The target is a calponin-homology (CH) domain-containing protein from Euteleostomi, possibly a single domain of it: MLLDWCRAKTRGYEHVDIQNFSSSWSDGMAFCALVHHFFPEAFDYSQLSPQDRRRNFEVAFSAAETHAECPQLLDVEDMVRMKEPDWKCVYTYIQEFYRCLVQKGLVKTKKS

The starting design is a 78-residue minibinder: DDDEEEAFFIFVRRARLIMRILERAIERGELSREVVEELREQLRESFPEDGPFSERMIRLYQAFAAVFREILERLDAQ

Predicted structure:
Amino acid sequence: MLLDWCRAKTRGYEHVDIQNFSSSWSDGMAFCALVHHFFPEAFDYSQLSPQDRRRNFEVAFSAAETHAECPQLLDVEDMVRMKEPDWKCVYTYIQEFYRCLVQKGLVKTKKS
Amino acid sequence: DDDEEEAFFIFVRRARLIMRILERAIERGELSREVVEELREQLRESFPEDGPFSERMIRLYQAFAAVFREILERLDAQ
């Protein structure tokens, strides 16, 4: 499942314990950890703070667009303004990120 | 009422993401029947889980669905 995939890829990342597609993504650290797992040279994860939500969203979405060619589908201002994001919006974004990684050969799928 | 308005904006946020993915796929030349059909299904899944469903919401859905139908027809007409 996509949730289990997110958990596996962010194992060991400080401040991240992904349990759902809503509140676990509220501070932006889950997005950063997931992107950093695949692109560790894109930014320094150790410099991030869960308190700096706007920066976290900006760093993650920008890095995902630059390195995975995943469009910035989620609006940083919407994410910062909301207490927690809509689960379907997060799920849809992560699906697109996954698809982009598959296209770049960074995640394998078995069709047959 | 307030429940209908909230439900409408949930649908709009979800549907907007789907439409942006479609637009990006077109811009990048990555459009395939499989991608379009998957996005169309995701558009159907953009309705809020518990409703209520307004006429405005359904009409907006139908407008987006027509875009998908036109694209599929163009792909079939190669």

The binder's first helix lies across a hydrophobic patch formed by target Leu73, Leu74, Met82, Cys89 and Thr92. Around it sit the target's acidic Glu69, Asp75, Asp78, Asp86 and Glu96, while the binder's second helix and a loop reach target Lys88 and Trp87. Every structure and binding outcome here is computed, not measured.

The first trial swaps Glu34 to Arg, at a second-helix position with no lasting target contact. Where this swap is made, predicted affinity is preserved, and the starting design remains the current lead. Arg34 finds no steady partner either, and a new hydrogen bond from binder Glu30 to target Gln103 brings no evident benefit.

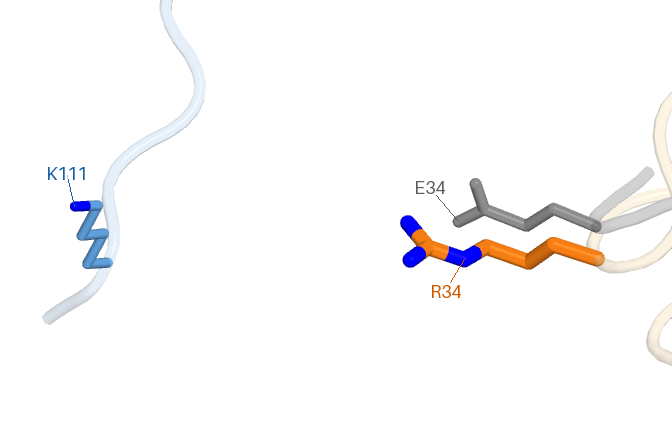
Glu34 to Arg near target Lys111, with the old side chain gray, the new one orange and target residues blue. Only one of the repeated predictions is pictured each time, with dashes for its possible hydrogen bonds; the text goes by what most predictions agree on, which may be fewer bonds.

Next come Ile21 to Gly and Glu30 to Ser. Ile21, in the first helix, rests against target Leu73 and Glu96, while loop residue Glu30 grazes target Gln103. For the binder carrying both, modelled association is strongly disfavored relative to the current lead. No reliable bound arrangement emerges. Glycine removes packing and tends to destabilize helices, making it the likelier cause, though the swaps are not separated.

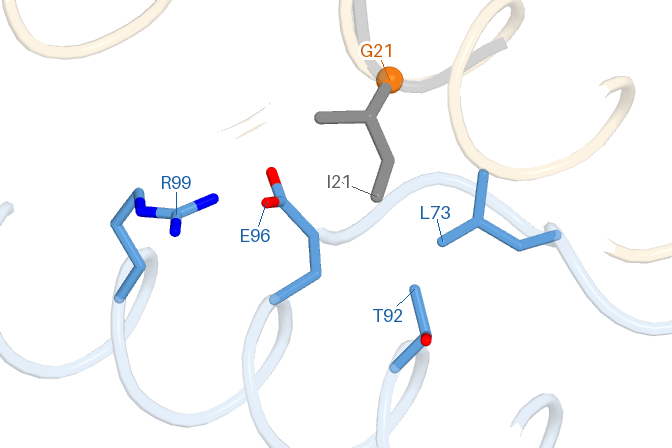
Ile21 to Gly, overlaid on the earlier design's pose, with target Leu73, Thr92, Glu96 and Arg99.

The third trial pairs Arg16 to Lys with Leu17 to Val in the first helix. Arg16 forms a salt bridge with target Asp78, and Leu17 contacts target Leu74, Cys89 and Thr92. The resulting complex is predicted to be much tighter, and this variant becomes the current lead. Val17 trades Leu74 for target Leu73, Lys16 bridges both target Asp75 and Asp78, binder Arg20 also reaches Asp75, and binder Arg14 meets Cys89. The smaller valine may let the helix settle closer.

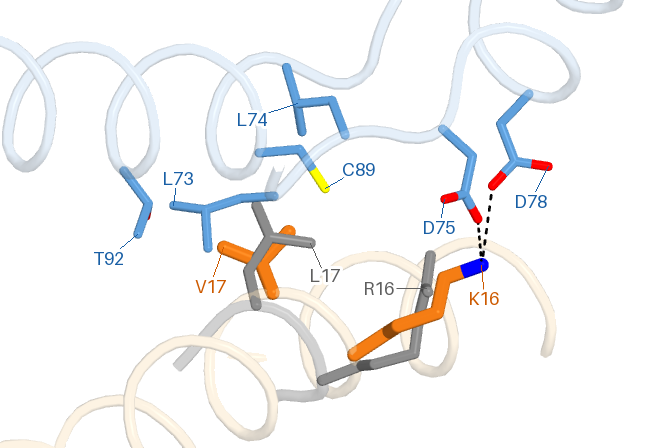
Leu17 to Val and Arg16 to Lys among target Leu73, Leu74, Asp75, Asp78, Cys89 and Thr92.

Arg14 to His replaces a first-helix residue that makes a salt bridge with target Asp86 and lies against target Lys88 and Cys89. Should this swap be made, recognition of the target is expected to deteriorate sharply. The binder cannot be placed with confidence. Histidine, shorter and mostly uncharged, probably cannot reproduce the pairing with Asp86.

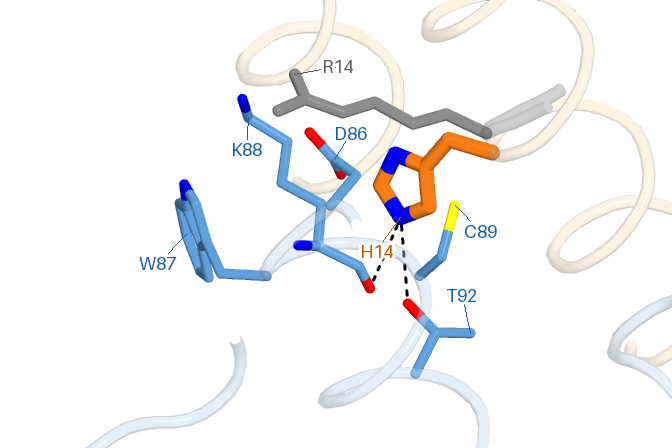
Arg14 to His beside target Asp86, Lys88 and Cys89.

Lys16 to Tyr comes with Glu49 to Gln. Lys16 pairs with target Asp75 and Asp78, and loop residue Glu49 hydrogen-bonds to target Trp87. This variant is predicted to lose much of its affinity. Its position on the target is uncertain. Removing a positive charge between two aspartates is a plausible cause, although the loop swap may contribute.

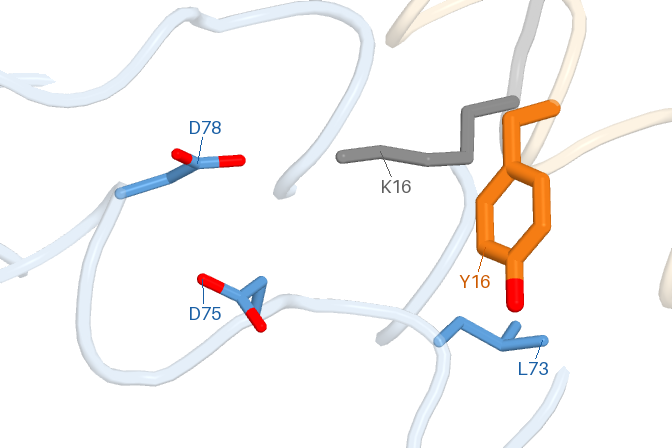
Lys16 to Tyr beside target Leu73, Asp75 and Asp78.

The sixth trial combines Ile21 to Val with Glu45 to Ala. Ile21 now contacts target Leu73, and Glu45, in the second helix, only brushes target Lys88. With these swaps, computed affinity falls. Val21 still meets Leu73, the Ala45 backbone hydrogen-bonds to Lys88, and binder Arg28 gains a salt bridge with target Glu96, so the contacts do not explain the loss.

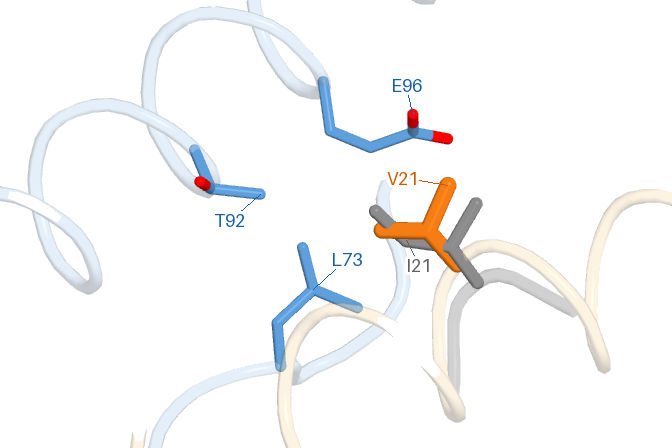
Ile21 to Val with target Leu73, Thr92 and Glu96.

Phe9 to His alters a first-helix residue that has no stable contact in the current lead. For the binder carrying it, predicted association is on par with that lead. His9 also stays clear of the target, which probably explains the tolerance.

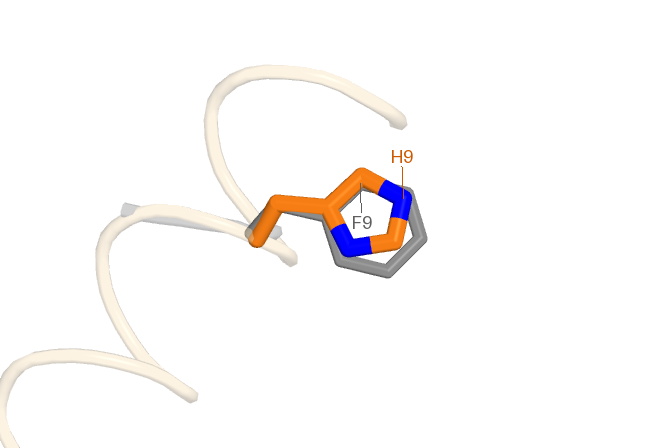
Phe9 to His, with no target residue near enough to draw.

Lys16 to Arg is tried with Asp50 to Glu. Lys16 bridges target Asp75 and Asp78, while loop residue Asp50 has no steady partner. The modelled complex is likely no different in strength from the current lead's. Arg16 keeps both bridges and Glu50 remains unengaged. Either positive residue seems to serve at 16, which points to Val17 as the source of the third trial's gain.

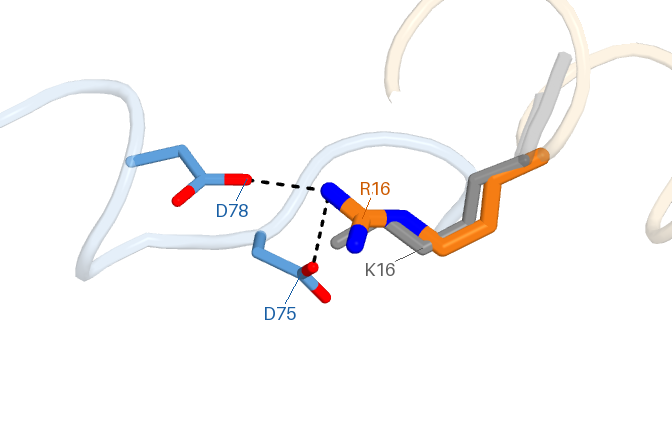
Lys16 to Arg with target Asp75 and Asp78.

Arg14 to Ser returns to the residue that pairs with target Asp86 and leans on target Lys88 and Cys89. Should serine take its place, recognition is predicted to deteriorate greatly. No dependable binding mode is found. Together with the histidine result, this suggests that the position needs arginine's reach, its charge, or both.

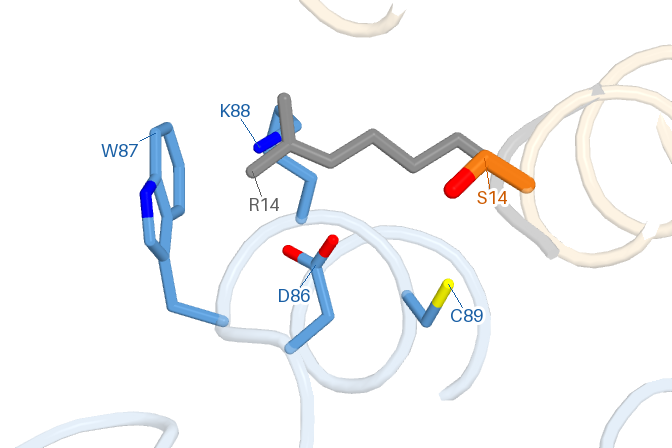
Arg14 to Ser beside target Asp86, Trp87, Lys88 and Cys89.

The tenth trial makes two first-helix swaps, Arg13 to Ser and Arg20 to Trp. Arg13 touches target Met82 and pairs with target Asp78. Arg20 lies against target Leu73, hydrogen-bonds to its backbone and bridges to target Asp75. The variant is expected to lose a great deal of affinity, and it has no convincing placement. Bulky, neutral tryptophan cannot replace Arg20's salt bridge, which may be the main cost, but Ser13's share is unknown.

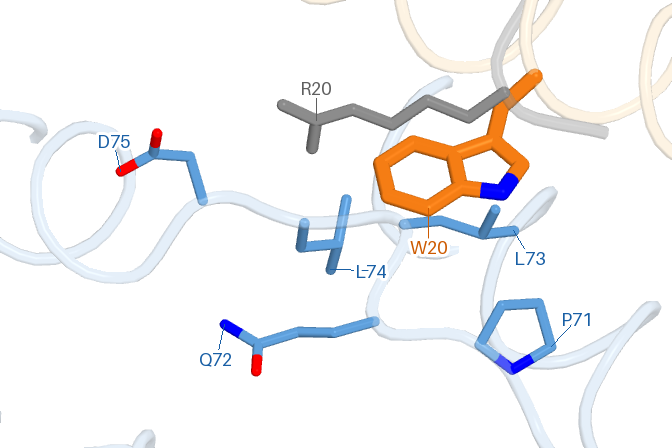
Arg20 to Trp against the target loop from Pro71 to Asp75.

Val17 to Ile adds one carbon to the side chain nestled among target Leu73, Cys89 and Thr92. Where it is made, predicted affinity drops steeply. Ile17 keeps those neighbors and adds target Leu74, but binder Lys16 and Arg20 both lose their bridges to target Asp75. The original leucine shows a similar pattern, suggesting that extra bulk here holds the helix away from Asp75.

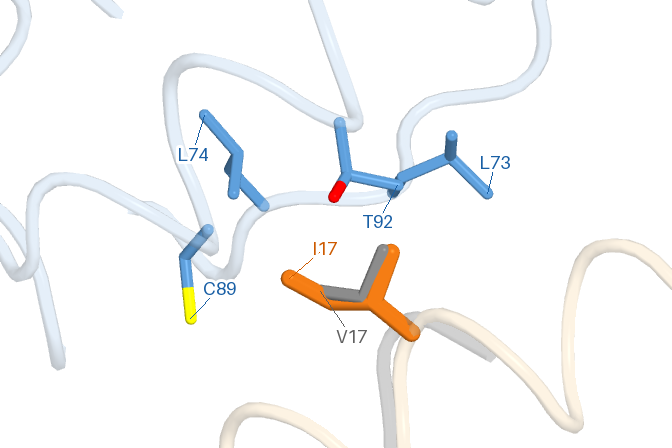
Val17 to Ile among target Leu73, Leu74, Cys89 and Thr92.

Glu45 to Ile and Glu49 to His replace two acids, the first skimming target Lys88 and the second hydrogen-bonded to target Trp87. For this binder, computed association is heavily disfavored relative to the current lead. Ile45 hardly meets Lys88 and His49 loses Trp87, although binder Gln42 gains a hydrogen bond to Lys88. Losing negative charge near that lysine may matter, but neither swap is isolated.

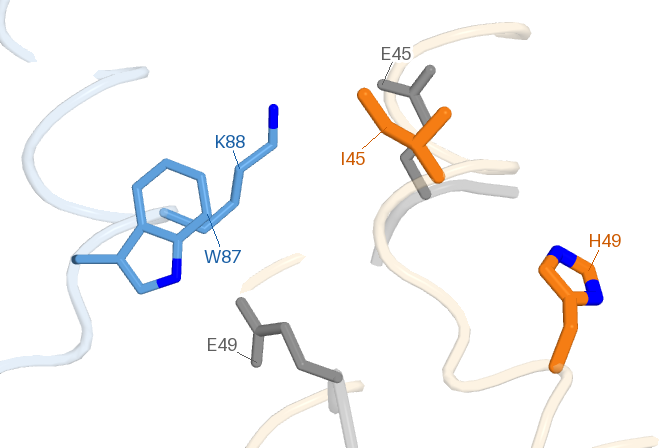
Glu45 to Ile and Glu49 to His with target Trp87 and Lys88.

Arg13 to Met is paired with Glu49 to Asp. Arg13 contacts target Asp78 and Met82, and Glu49 bonds to target Trp87. The complex is predicted to be about as tight as with the current lead, which stays. Met13 gives up the salt bridge but lies against target Asp78, Met82 and Cys89, and binder Phe9 now meets target Asp78, Arg81 and Met82. Asp49 loses Trp87. Either the lost bonds matter little or the new packing offsets them.

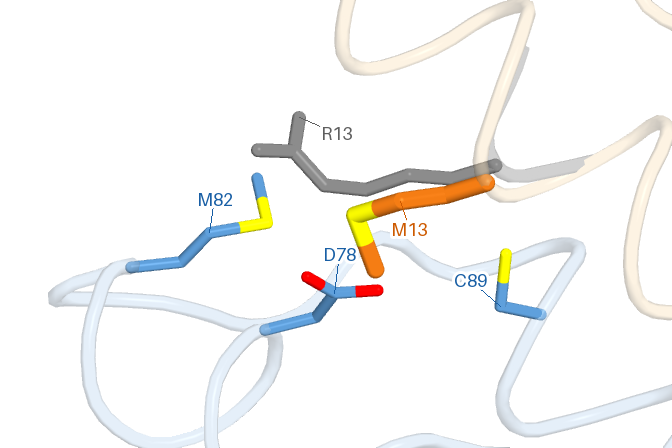
Arg13 to Met with target Asp78, Met82 and Cys89.

The fourteenth trial joins Arg13 to Ala with Ile21 to Leu. Arg13 engages target Asp78 and Met82, and Ile21 sits against target Leu73. Should both be made, recognition is expected to improve, and the variant becomes the current lead. Ala13 makes only glancing contact, while Leu21 spans target Leu73 and Glu96. Binder Phe9 settles against target Asp78 and Arg81, and binder Glu6 forms a salt bridge with Arg81. A small residue at 13 may let this end of the helix approach, though the credit cannot be divided.

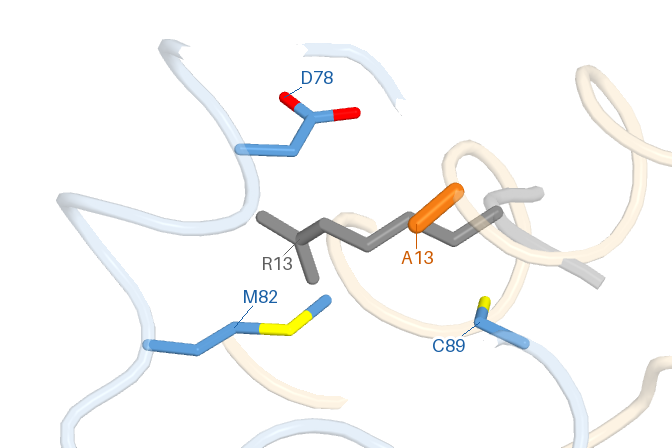
Arg13 to Ala with target Asp78, Met82 and Cys89.

Phe9 to His is tried again, now that the ring lies against target Asp78, Arg81 and Met82. The variant is predicted to lose affinity. His9 only grazes Arg81, binder Glu6 loses its bridge to that residue, and binder Ile10 leaves target Asp86, while binder Arg20 adds a hydrogen bond to the backbone of target Gln72. The once neutral swap probably costs something now because Phe9 has joined the interface.

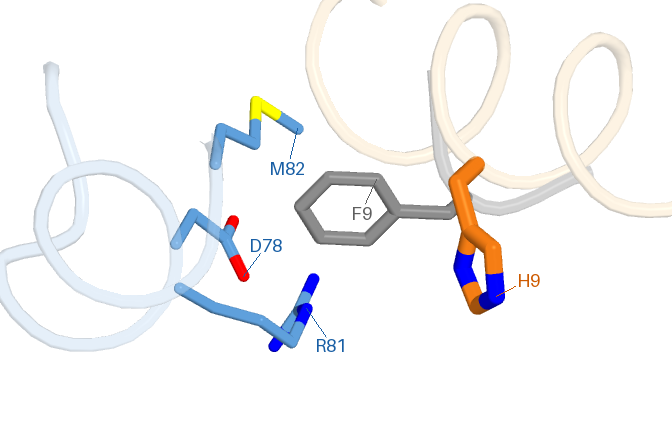
Phe9 to His with target Asp78, Arg81 and Met82.

Glu5 to Gln accompanies Lys16 to Glu. Glu5, early in the first helix, brushes target Arg81, and Lys16 bridges target Asp75 and Asp78. Where both are made, modelled affinity falls sharply. Gln5 makes no lasting contact, and Glu16 puts a negative charge beside Asp78, so repulsion is the likely main cause. The binder's Glu6 and Ile10 contacts again disappear as its Arg20 gains the bond to target Gln72.

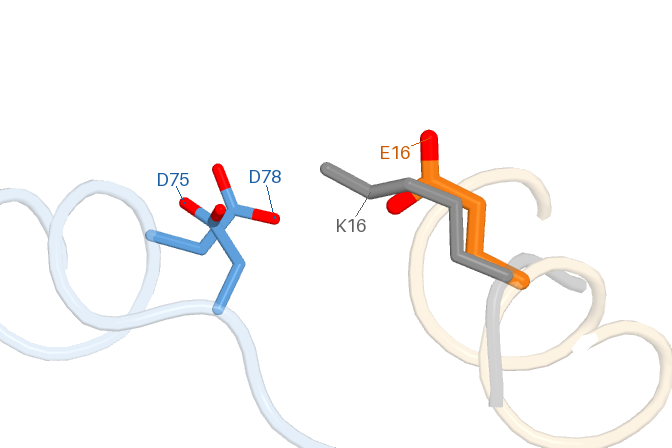
Lys16 to Glu with target Asp75 and Asp78.

Phe9 to Lys and Glu49 to Val replace the ring resting on target Asp78, Arg81 and Met82 and the acid bonded to target Trp87. For the binder carrying them, predicted association is disfavored relative to the current lead. Neither new residue holds a contact, and the same changes at binder Glu6, Ile10 and Arg20 recur. The resemblance to His9 suggests that losing phenylalanine contributes, though Val49 may too.

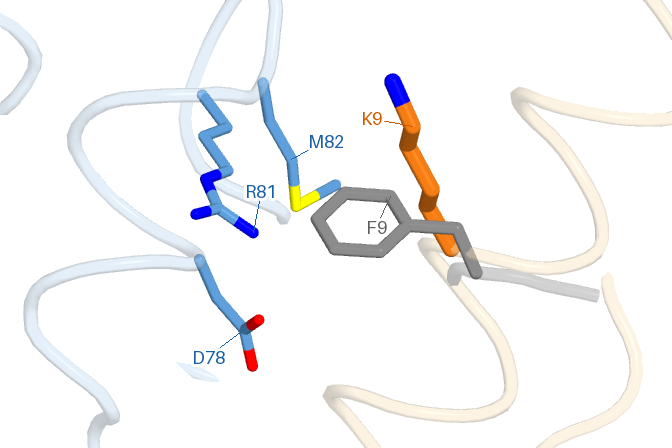
Phe9 to Lys with target Asp78, Arg81 and Met82.

Ala25 to Arg lengthens a first-helix residue that has no regular contact with the target. The modelled complex is likely tighter than with the current lead, and the swap is kept. Arg25 forms a salt bridge with target Glu96 and lies along target Arg99. The new pairing and packing apparently outweigh the nearby like charge.

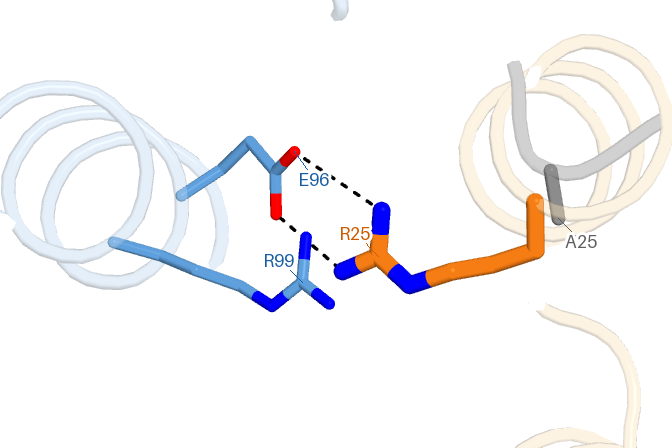
Ala25 to Arg with target Glu96 and Arg99.

This last variant is the best design overall, carrying Arg13 to Ala, Arg16 to Lys, Leu17 to Val, Ile21 to Leu and Ala25 to Arg. It has a confidently modelled interface and is predicted to bind far better than the start: DDDEEEAFFIFVARAKVIMRLLERRIERGELSREVVEELREQLRESFPEDGPFSERMIRLYQAFAAVFREILERLDAQ

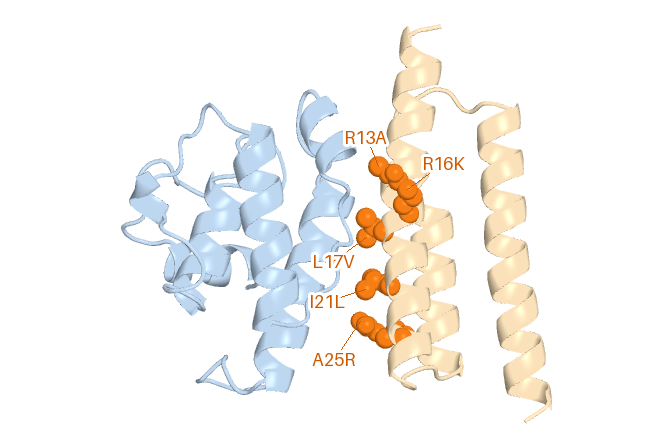
The final complex, with the target pale blue, the binder pale orange and side chains that differ from the start as orange spheres.

The predictions favor a helix with closely fitted hydrophobic residues flanked by long positive ones. On the binder, that means arginine at 14 for target Asp86, lysine or arginine at 16 for target Asp75 and Asp78, and arginine at 25 for target Glu96. Binder Arg20, which engages target Asp75 and the Leu73 backbone, also looks worth keeping. Valine is preferred at binder position 17, and phenylalanine at 9 once it reaches target Arg81 and Met82. Binder Ala13 and Leu21 are supported as a pair, while positions 34 and 50 tolerate the swaps tried.

The predictions argue against extra bulk at binder position 17, short side chains at 14 and histidine at an engaged position 9. On the less direct evidence of paired swaps, they also discourage a neutral or acidic residue at 16, tryptophan at 20, glycine at 21, lysine at 9, and removing the acids at both 45 and 49.